# Fitting a nanobody to a DUF2505 protein

How can one binder suit a surface that mixes acidic, amide and nonpolar side chains? This site on a DUF2505 domain-containing protein from Alcanivoracaceae poses that problem across helix, strand and loop. Structures and binding effects here are computed estimates, untested by experiment.

Target: MQFNESNRYPFPACAVVQVFGDKDYFITKYTGAGASNIQLLDEQQDDGKTRIAVSRQVDIDVDVPAFARKFVPDTITVVQVDSWDQTTLRGHLDIQFKGMPAVVKCDMTLADENDGCVLNLHFSVSINVPIVGDKLAKVLGADLKKKFQRDSHHAQEVMAEFVQRYL

Starting nanobody: QVQLQESGGGLVQPGGSLRLSCAASGSSFIGLLMGWYRQTPGNQRELVATISLRRVTYYADSLKGRFTISRENAENTVYLQMNSLKPEDTAIYYCKYIELPRPGVFNIYWGQGTQVTVSS

This is the structural model for those sequences.
């Protein structure tokens, strides 16, 4: 399953991309979005390239159809790795799900737009389960899309707190 | 439509103080980020200070603790207290106001500017 999302920030792309390399931005964002058991697993910054890995416990927010209830728990632990190249303004994220053979990948671009910038995201969701894997990926993809749309305003608010350091 | 009303500029002697204010009217929203910039002739606007909705502040390093930014959310107003003013602080001071009217949308507004002149 693949889908596109976007968010906009009232700040220059060169400032926003630096926040995407700041561990405290992710911890604050995930906390405010209702995640629990948030742990920083890795933080790297070298030559304008950044990598932040965080584990967190999240709830599944969409209605799970009857066939999927055995495969999709109400609450799951995820490991998300966000990587950015601050020179090219290109990013990538991976989400791995503990106890479920799900892979989420997202290609990201950040570009200046008028007085701000736009973040474009291209998600890919796959679940390696015979027969039902595509249907399960659709359920997980709907949850990710719902969370992204629900949390876009919160992400803008958290960005404003951290971006001040890089203006 | 949002309008920013700046006030509090003027002429002061070195070592004096001024308090700038900027009130945002015509908005149903409280400013996400409000701030002050200043500009001298022939130069770009430079950041002076910003304050977030939760009152987290940032100051340009050049101010050396002489300026204090604050906000009153009930009045959608930002203030800049400027103490120990120096001739190099002479500039037009501009208010910047950022709001988020709905998810995925933002608006940025600038004030018309207020002149601050520091001379004996």
């Amino acid at each position: 399953m693949q889908f596109n999302e976007s968010n906009r920030y009232p700040f220059p792309a060169c400032a926003v991309v630096q926040v995407f390399g700041d561990k405290d931005y992710f911890i604050t964002k995930y906390t405010g979005a209702g995640a629990s058991n948030i742990q920083l697993l890795d933080e790297q910054q070298d030559d304008g390239k950044t990598r932040i890995a965080v584990s967190r416990q999240v709830d599944i927010d969409v209605d799970v159809p009857a066939f999927a209830r055995k495969f999709v728990p109400d609450t799951i632990t995820v490991v998300q790795v966000d990587s950015w190249d601050q020179t090219t303004l290109r990013g990538h994220l991976d989400i791995q799900f503990k106890g479920m053979p799900a892979v989420v990948k997202c290609d990201m671009t950040l570009a200046d737009e008028n007085d701000g910038c736009v973040l474009n995201l291209h998600f890919s969701v796959s679940i390696n389960v015979p027969i039902v894997g595509d249907k399960l990926a659709k359920v997980l993809g709907a949850d990710l899309k719902k969370k992204f749309q629900r949390d876009s305003h919160h992400a803008q608010e958290v960005m404003a707190e951290f971006v001040q350091r890089y203006l | 439509q949002v309008q920013l009303q700046e006030s509090g500029g003027g002429l002061v002697q070195p070592g004096g103080s001024l308090r700038l204010s900027c009130a945002a009217s015509g908005s149903s929203f409280i400013g996400l980020l409000m701030g002050w910039y200043r500009q001298t002739p022939g130069n770009q606007r430079e950041l002076v200070a910003t304050i977030s909705l939760r009152r987290v502040t940032y100051y340009a390093d050049s101010l050396k603790g002489r300026f204090t930014i604050s906000r009153e959310n009930a009045e959608n107003t930002v203030y800049l207290q400027m103490n120990s003013l120096k001739p190099e602080d002479t500039a037009i001071y501009y208010c910047k106001y950022i709001e988020l009217p709905r998810p995925g949308v933002f608006n940025i507004y600038w004030g018309q500017g207020t002149q601050v002149t520091v001379s004996s």

Numbering runs sequentially along each chain, without an antibody scheme. The nanobody's CDR1 and CDR2 loops face the target's helix around Glu161 and Gln164, while CDR3 reaches across Pro10. Each step mutates the running best, initially this starting design. Mutated positions always belong to the binder, and the residues they touch to the target.

## Step 1: T57D and L100M

Problem: Thr57 in CDR2 grazes Gln164, and Leu100 in CDR3 rests against His153 and Gln156. Is the T57D/L100M variant predicted to bind worse?

Solution: No, better, and it becomes the running best. Both positions keep their partners. The binder's Gly104 backbone gains a hydrogen bond to Gln156, Phe106 reaches Gln156, and Ser52 packs against Glu161. Flexible methionine may let CDR3 settle, though either mutation could be responsible.

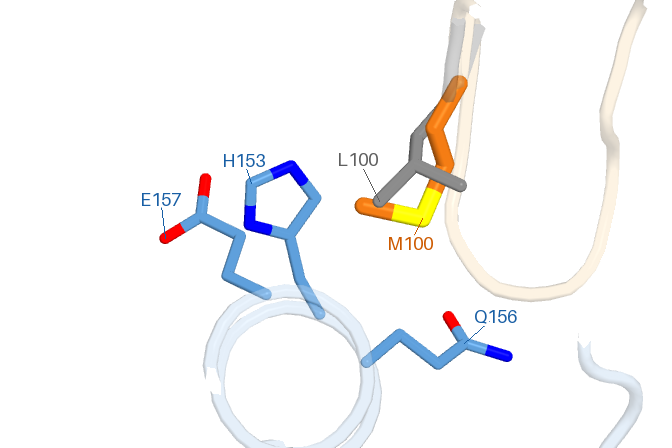
L100M beside target His153, Gln156 and Glu157, with the old side chain gray, the new one orange and target residues blue. Each close-up shows one of several predicted models, with close polar atoms joined by dashes; the text counts only contacts that most of the models share.

## Step 2: V56L and F106S

Problem: Val56 in CDR2 touches Glu161 and hydrogen-bonds to Gln164 through its backbone. Phe106 in CDR3 covers Arg8, Tyr9, Pro10 and Gln156. Do V56L and F106S make the modeled binder less effective?

Solution: Yes, far less, so both are dropped. No reliable pose emerges. Serine plausibly cannot replace the ring's broad nonpolar surface, although Leu56 may also interfere.

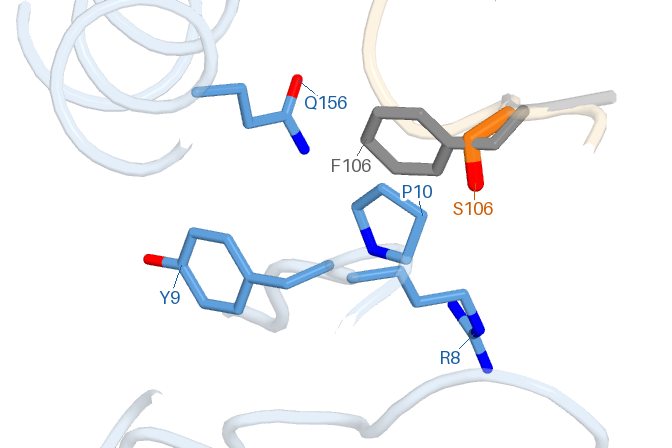
F106S overlaid on the earlier pose, near target Arg8, Tyr9, Pro10 and Gln156.

## Step 3: Y58S

Problem: Tyr58 in CDR2 lies against Gln164 and Arg165. Would Y58S strengthen the predicted grip?

Solution: Yes, and this becomes the running best. Ser58 keeps Gln164 but loses Arg165. Less contact does not itself explain the gain; perhaps a small side chain sits more easily beside the helix.

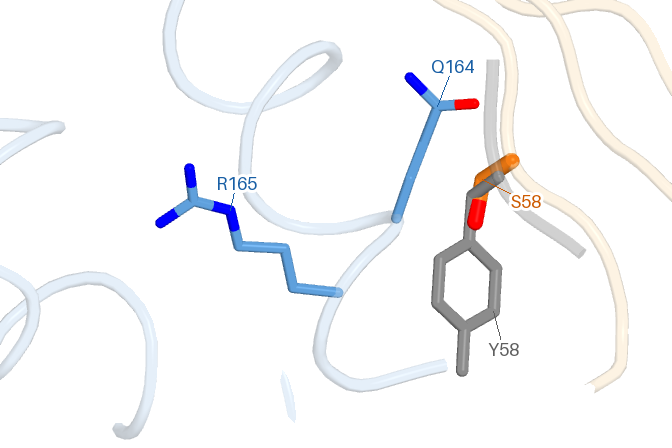
Y58S beside target Gln164 and Arg165.

## Step 4: L32Q and S52T

Problem: Leu32 in CDR1 touches Glu157 and Ala160, and Ser52 in CDR2 touches Glu161. What happens to predicted binding with L32Q and S52T?

Solution: It falls sharply, leaving no trustworthy pose, and neither mutation stays. Glutamine may suit nonpolar Ala160 poorly, or threonine's extra methyl may crowd the helix.

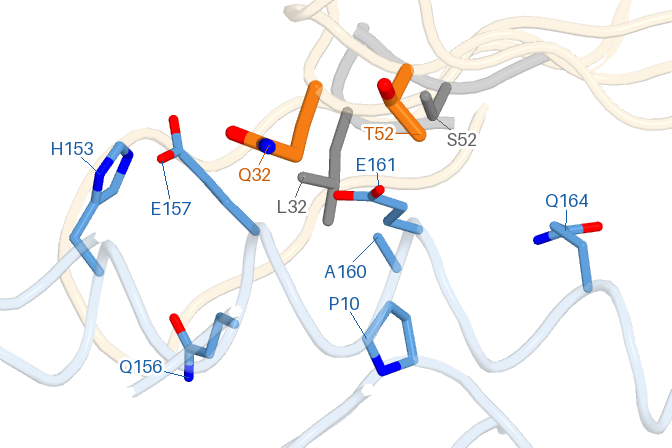
L32Q and S52T near target Glu157, Ala160 and Glu161.

## Step 5: I98L and G104Y

Problem: In CDR3, Ile98 leans on Pro10, while Gly104 just brushes Arg8 and Gln156. Is the I98L/G104Y variant expected to bind worse?

Solution: Yes, far worse, and it is discarded. Its placement is uncertain. Shifting the branch point at 98 could spoil the fit to Pro10, or a rigid ring at 104 could be awkward.

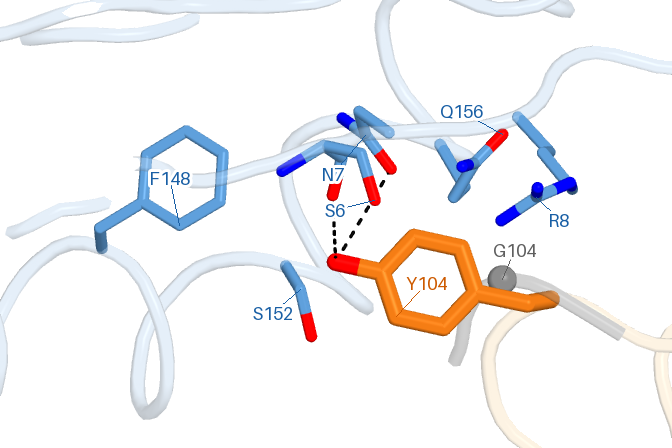
G104Y near target Ser6, Asn7, Arg8 and Gln156.

## Step 6: L33N and G104A

Problem: Leu33 in CDR1 packs against Phe11 and Gln164, and Gly104 skims Arg8 and Gln156. Do L33N and G104A reduce the binder's predicted effectiveness?

Solution: Yes, greatly, and the running best stands. No convincing complex forms. Asparagine probably matches Phe11's ring less well than leucine does, but alanine's effect is not separated.

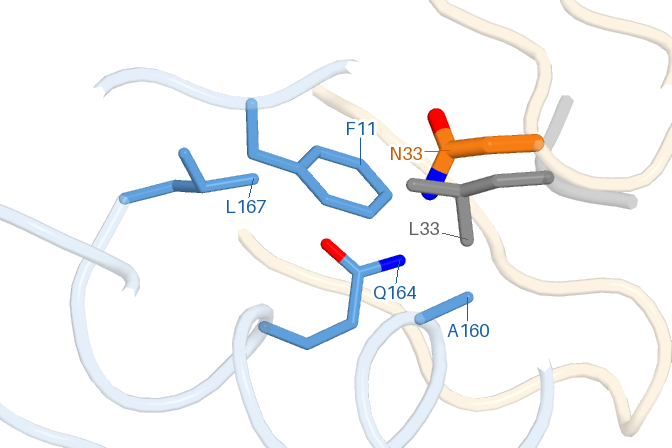
L33N near target Phe11, Ala160, Gln164 and Leu167.

## Step 7: L33Y and S52H

Problem: Leu33 meets Phe11 and Gln164, while Ser52 meets Glu161. Would L33Y and S52H tighten the modeled grip?

Solution: No, they weaken it severely and are set aside. The binder finds no dependable position. Both mutations introduce rings, which may be too bulky against the helix.

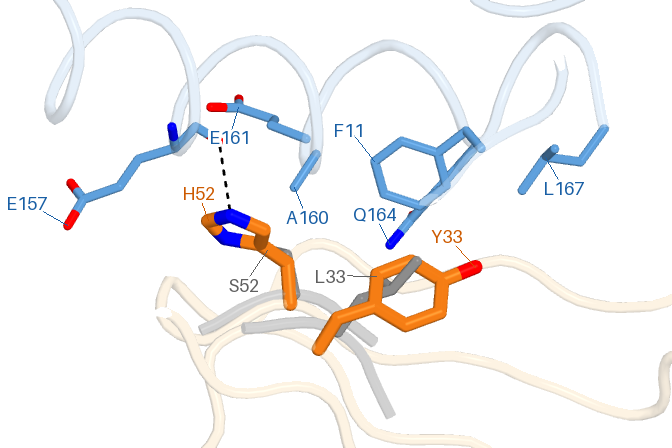
L33Y and S52H near target Phe11, Glu161 and Gln164.

## Step 8: R54Y and S58Y

Problem: Arg54 in CDR2 forms a salt bridge with Glu161, and Ser58 touches Gln164. How does predicted binding respond to R54Y and S58Y?

Solution: It drops steeply, so neither is kept. Tyr54 only packs on Glu161, Tyr58 regains Arg165, and the binder's Ser52 hydrogen-bonds to Glu161. Undoing step 3 likely hurts, and losing the charge pair may add to the cost.

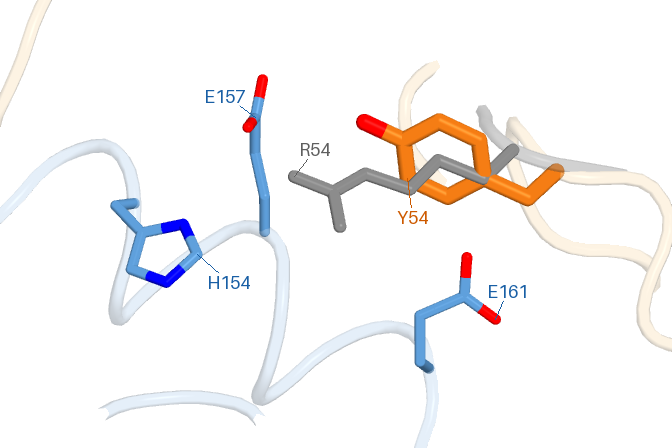
R54Y near target His154, Glu157 and Glu161.

## Step 9: S52R and M100N

Problem: Ser52 sits against Glu161, and Met100 against His153 and Gln156. Is the S52R/M100N variant predicted to bind worse?

Solution: Yes, much worse, and it goes no further. No pose is credible. Arginine complements glutamate's charge but may lack room, while asparagine gives up methionine's nonpolar reach.

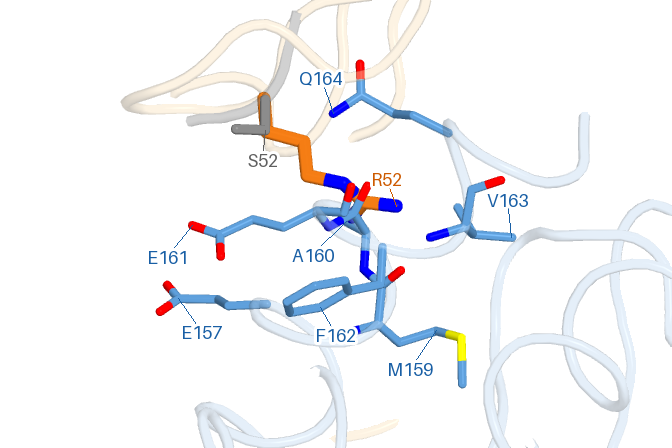
S52R overlaid on the earlier pose, near target Glu157, Ala160, Glu161 and Gln164.

## Step 10: R54G and I98K

Problem: Arg54 pairs with Glu161, and Ile98 packs on Pro10. Do R54G and I98K leave the modeled binder less effective?

Solution: Yes, far less, and both are dropped. The nanobody docks differently, with Gly54 grazing Asp112 and Lys98 hydrogen-bonding to Gln18. Removing a salt bridge while placing charge beside Pro10 plausibly undermines the original arrangement.

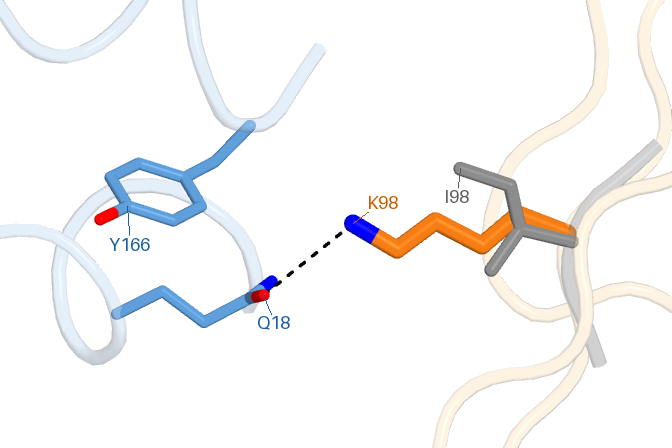
I98K near target Gln18 and Tyr166, with the old binder overlaid on the new pose.

## Step 11: P103Y and F106G

Problem: In CDR3, Pro103 contacts Ser152 and His153, and Phe106 covers Arg8, Tyr9 and Pro10. Would P103Y and F106G strengthen predicted binding?

Solution: No, it weakens greatly, and the running best is unchanged. The pose is unresolved. Glycine removes the ring's packing, and replacing proline may also loosen the loop.

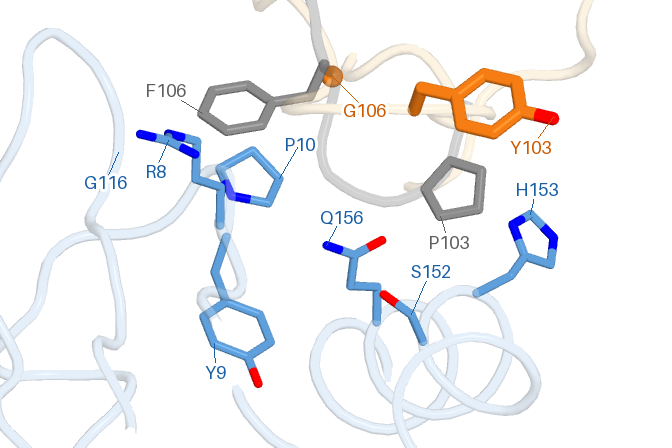
P103Y and F106G overlaid on the earlier pose, near target Arg8, Tyr9, Pro10, Ser152 and His153.

## Step 12: P101L and G104L

Problem: Pro101 in CDR3 has no consistent target partner, and Gly104 lightly touches Arg8 and Gln156. What happens to predicted binding with P101L and G104L?

Solution: It goes up, giving a new running best. Leu104 packs along Ser6, Asn7 and Arg8, and the binder's Met100 reaches Pro10. Added strand coverage is a likely reason, although Leu101, still without a steady partner, may help by reshaping the loop.

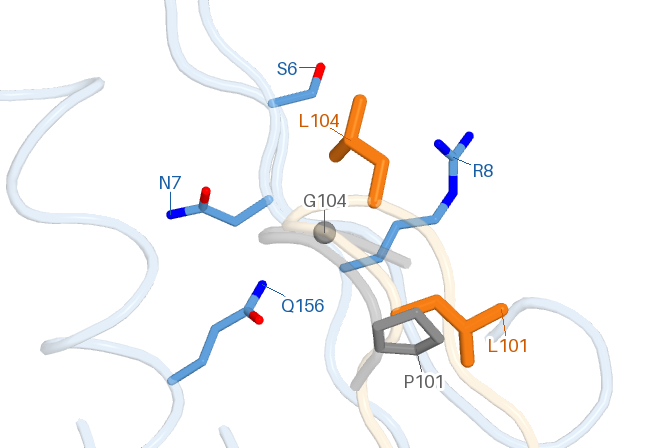
P101L and G104L, with target Ser6, Asn7, Arg8 and Gln156.

## Step 13: S52K and R54H

Problem: Ser52 packs on Glu161, which Arg54 now only grazes. Is the S52K/R54H variant expected to bind worse?

Solution: Yes, far worse, and neither mutation is retained. No reliable complex appears. Lysine may overfill serine's space, and histidine lacks arginine's reach and dependable charge.

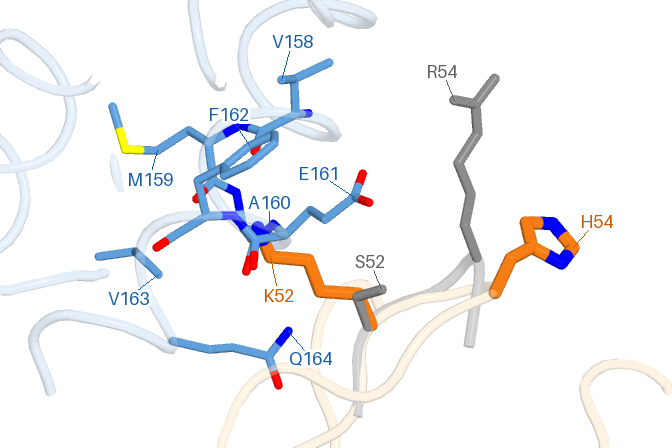
S52K and R54H overlaid on the earlier pose, near target Ala160, Glu161 and Gln164.

## Step 14: L32Q and P103V

Problem: Leu32 rests on Glu157 and Ala160, while Pro103 brushes Ser152. Do L32Q and P103V make the binder less effective in the prediction?

Solution: Yes, drastically, so both are discarded. Again the placement is uncertain. Sharing L32Q with step 4 suggests that position 32 prefers a nonpolar side chain, though neither step isolates it.

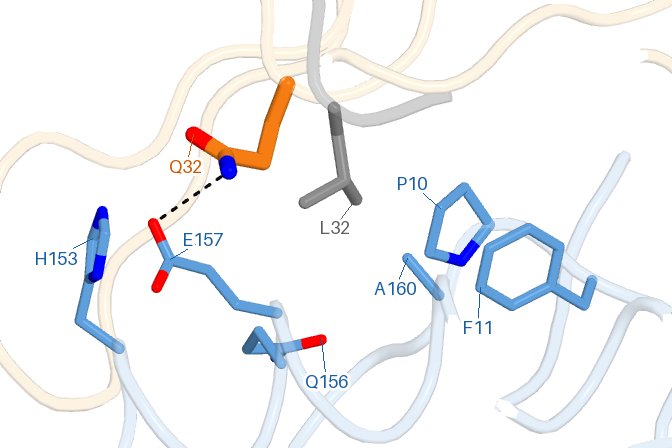
L32Q near target Gln156, Glu157 and Ala160.

## Step 15: S52K

Problem: Ser52 lies against acidic Glu161. Would S52K alone strengthen the predicted grip?

Solution: No, it weakens it greatly, with no credible pose, and serine stays. This mutation suffices to account for step 13. Together with the threonine, histidine and arginine variants, it suggests that space matters more here than complementary charge.

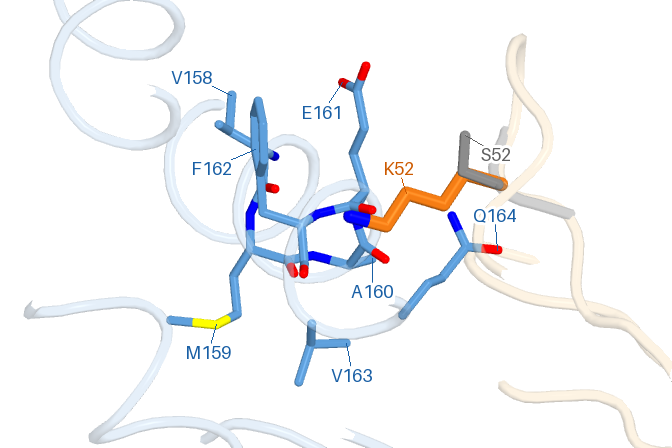
S52K overlaid on the earlier pose, near target Ala160, Glu161 and Gln164.

## Step 16: L104I and F106Q

Problem: Leu104 lines Ser6, Asn7 and Arg8, and Phe106 lies on Tyr9 and Pro10. Where does predicted binding go with L104I and F106Q?

Solution: Sharply down, and the variant is dropped. No pose is dependable. Glutamine probably replaces aromatic packing poorly, and isoleucine's branching near the backbone could strain the loop.

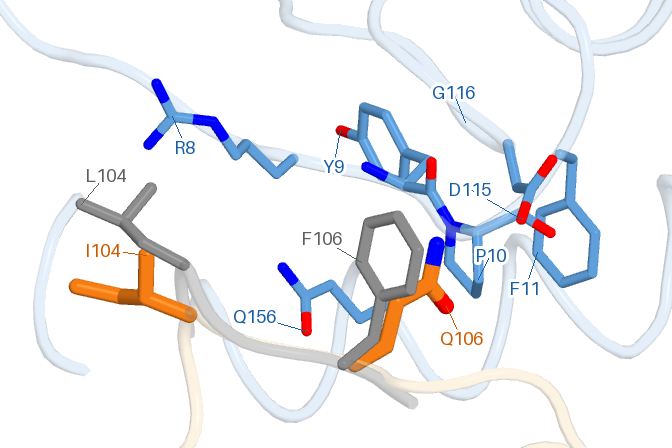
L104I and F106Q overlaid on the earlier pose, near target Arg8, Tyr9 and Pro10.

## Step 17: R54Y and L104P

Problem: Arg54 skims Glu161, and Leu104 packs along Ser6 to Arg8. Is the R54Y/L104P variant predicted to bind worse?

Solution: Yes, much worse, so the running best remains. The docking is unresolved. Proline may bend CDR3 away from the strand, while tyrosine removes a positive charge near Glu161.

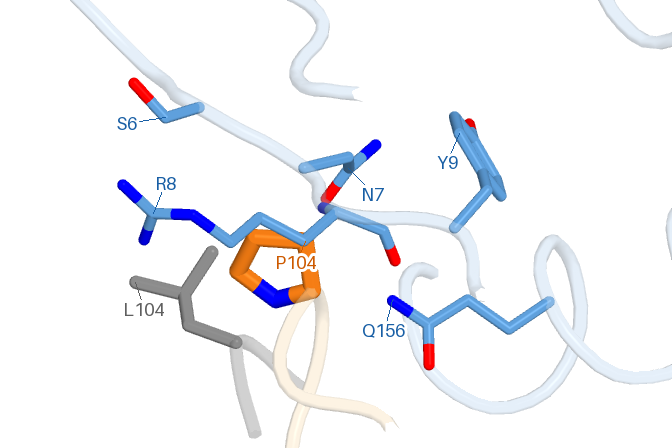
L104P overlaid on the earlier pose, near target Ser6, Asn7 and Arg8.

## Step 18: S58H and F106M

Problem: Ser58 touches Gln164, and Phe106 touches Tyr9 and Pro10. Do S58H and F106M render the modeled binder less effective?

Solution: Yes, far less, and neither is kept. No convincing pose emerges. Histidine restores bulk where serine outperforms tyrosine, and methionine, though nonpolar, may not substitute for a flat ring.

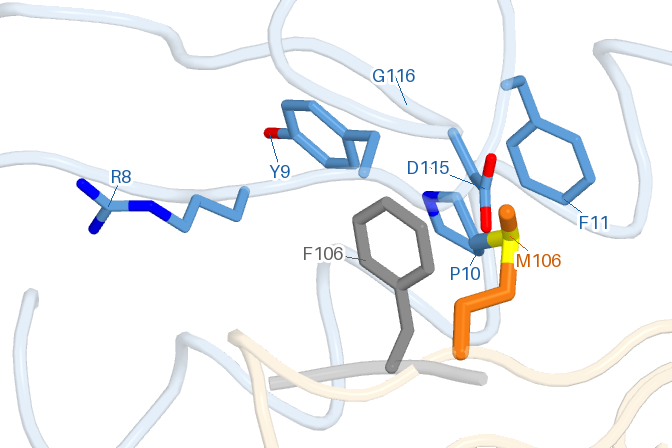
F106M near target Arg8, Tyr9, Pro10 and Phe11.

## What this target wants

The overall best comes from step 12 and carries T57D, Y58S, L100M, P101L and G104L. It is predicted to bind far better than the start, with moderate confidence in its interface.

Final nanobody: QVQLQESGGGLVQPGGSLRLSCAASGSSFIGLLMGWYRQTPGNQRELVATISLRRVDSYADSLKGRFTISRENAENTVYLQMNSLKPEDTAIYYCKYIEMLRPLVFNIYWGQGTQVTVSS

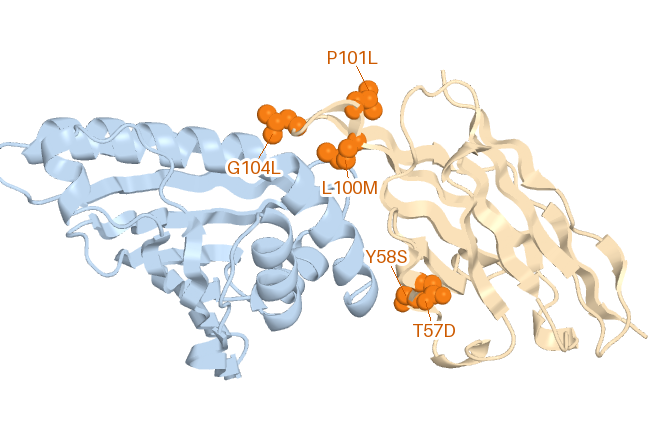
The final complex, with the target pale blue, the binder pale orange and side chains that differ from the start as orange spheres.

The predictions favor nonpolar CDR3 coverage of the target's strand and adjoining loop: Leu104 along Ser6 to Arg8, aromatic Phe106 over Tyr9 and Pro10, and Ile98, Met100 and Ile108 around Pro10. In CDR1, they favor keeping Leu32 against Ala160 and Leu33 against Phe11.

Beside the helix, they favor small serines at binder positions 52 and 58, with Arg54 near Glu161. The binder's Thr50 and the backbone of Val56 supply hydrogen bonds to Gln164.

The modeled outcomes argue against enlarging positions 52 or 58, removing the ring at 106, or putting polar side chains at the nonpolar contacts. Only Y58S and S52K are tested alone, so the other preferences remain more tentative.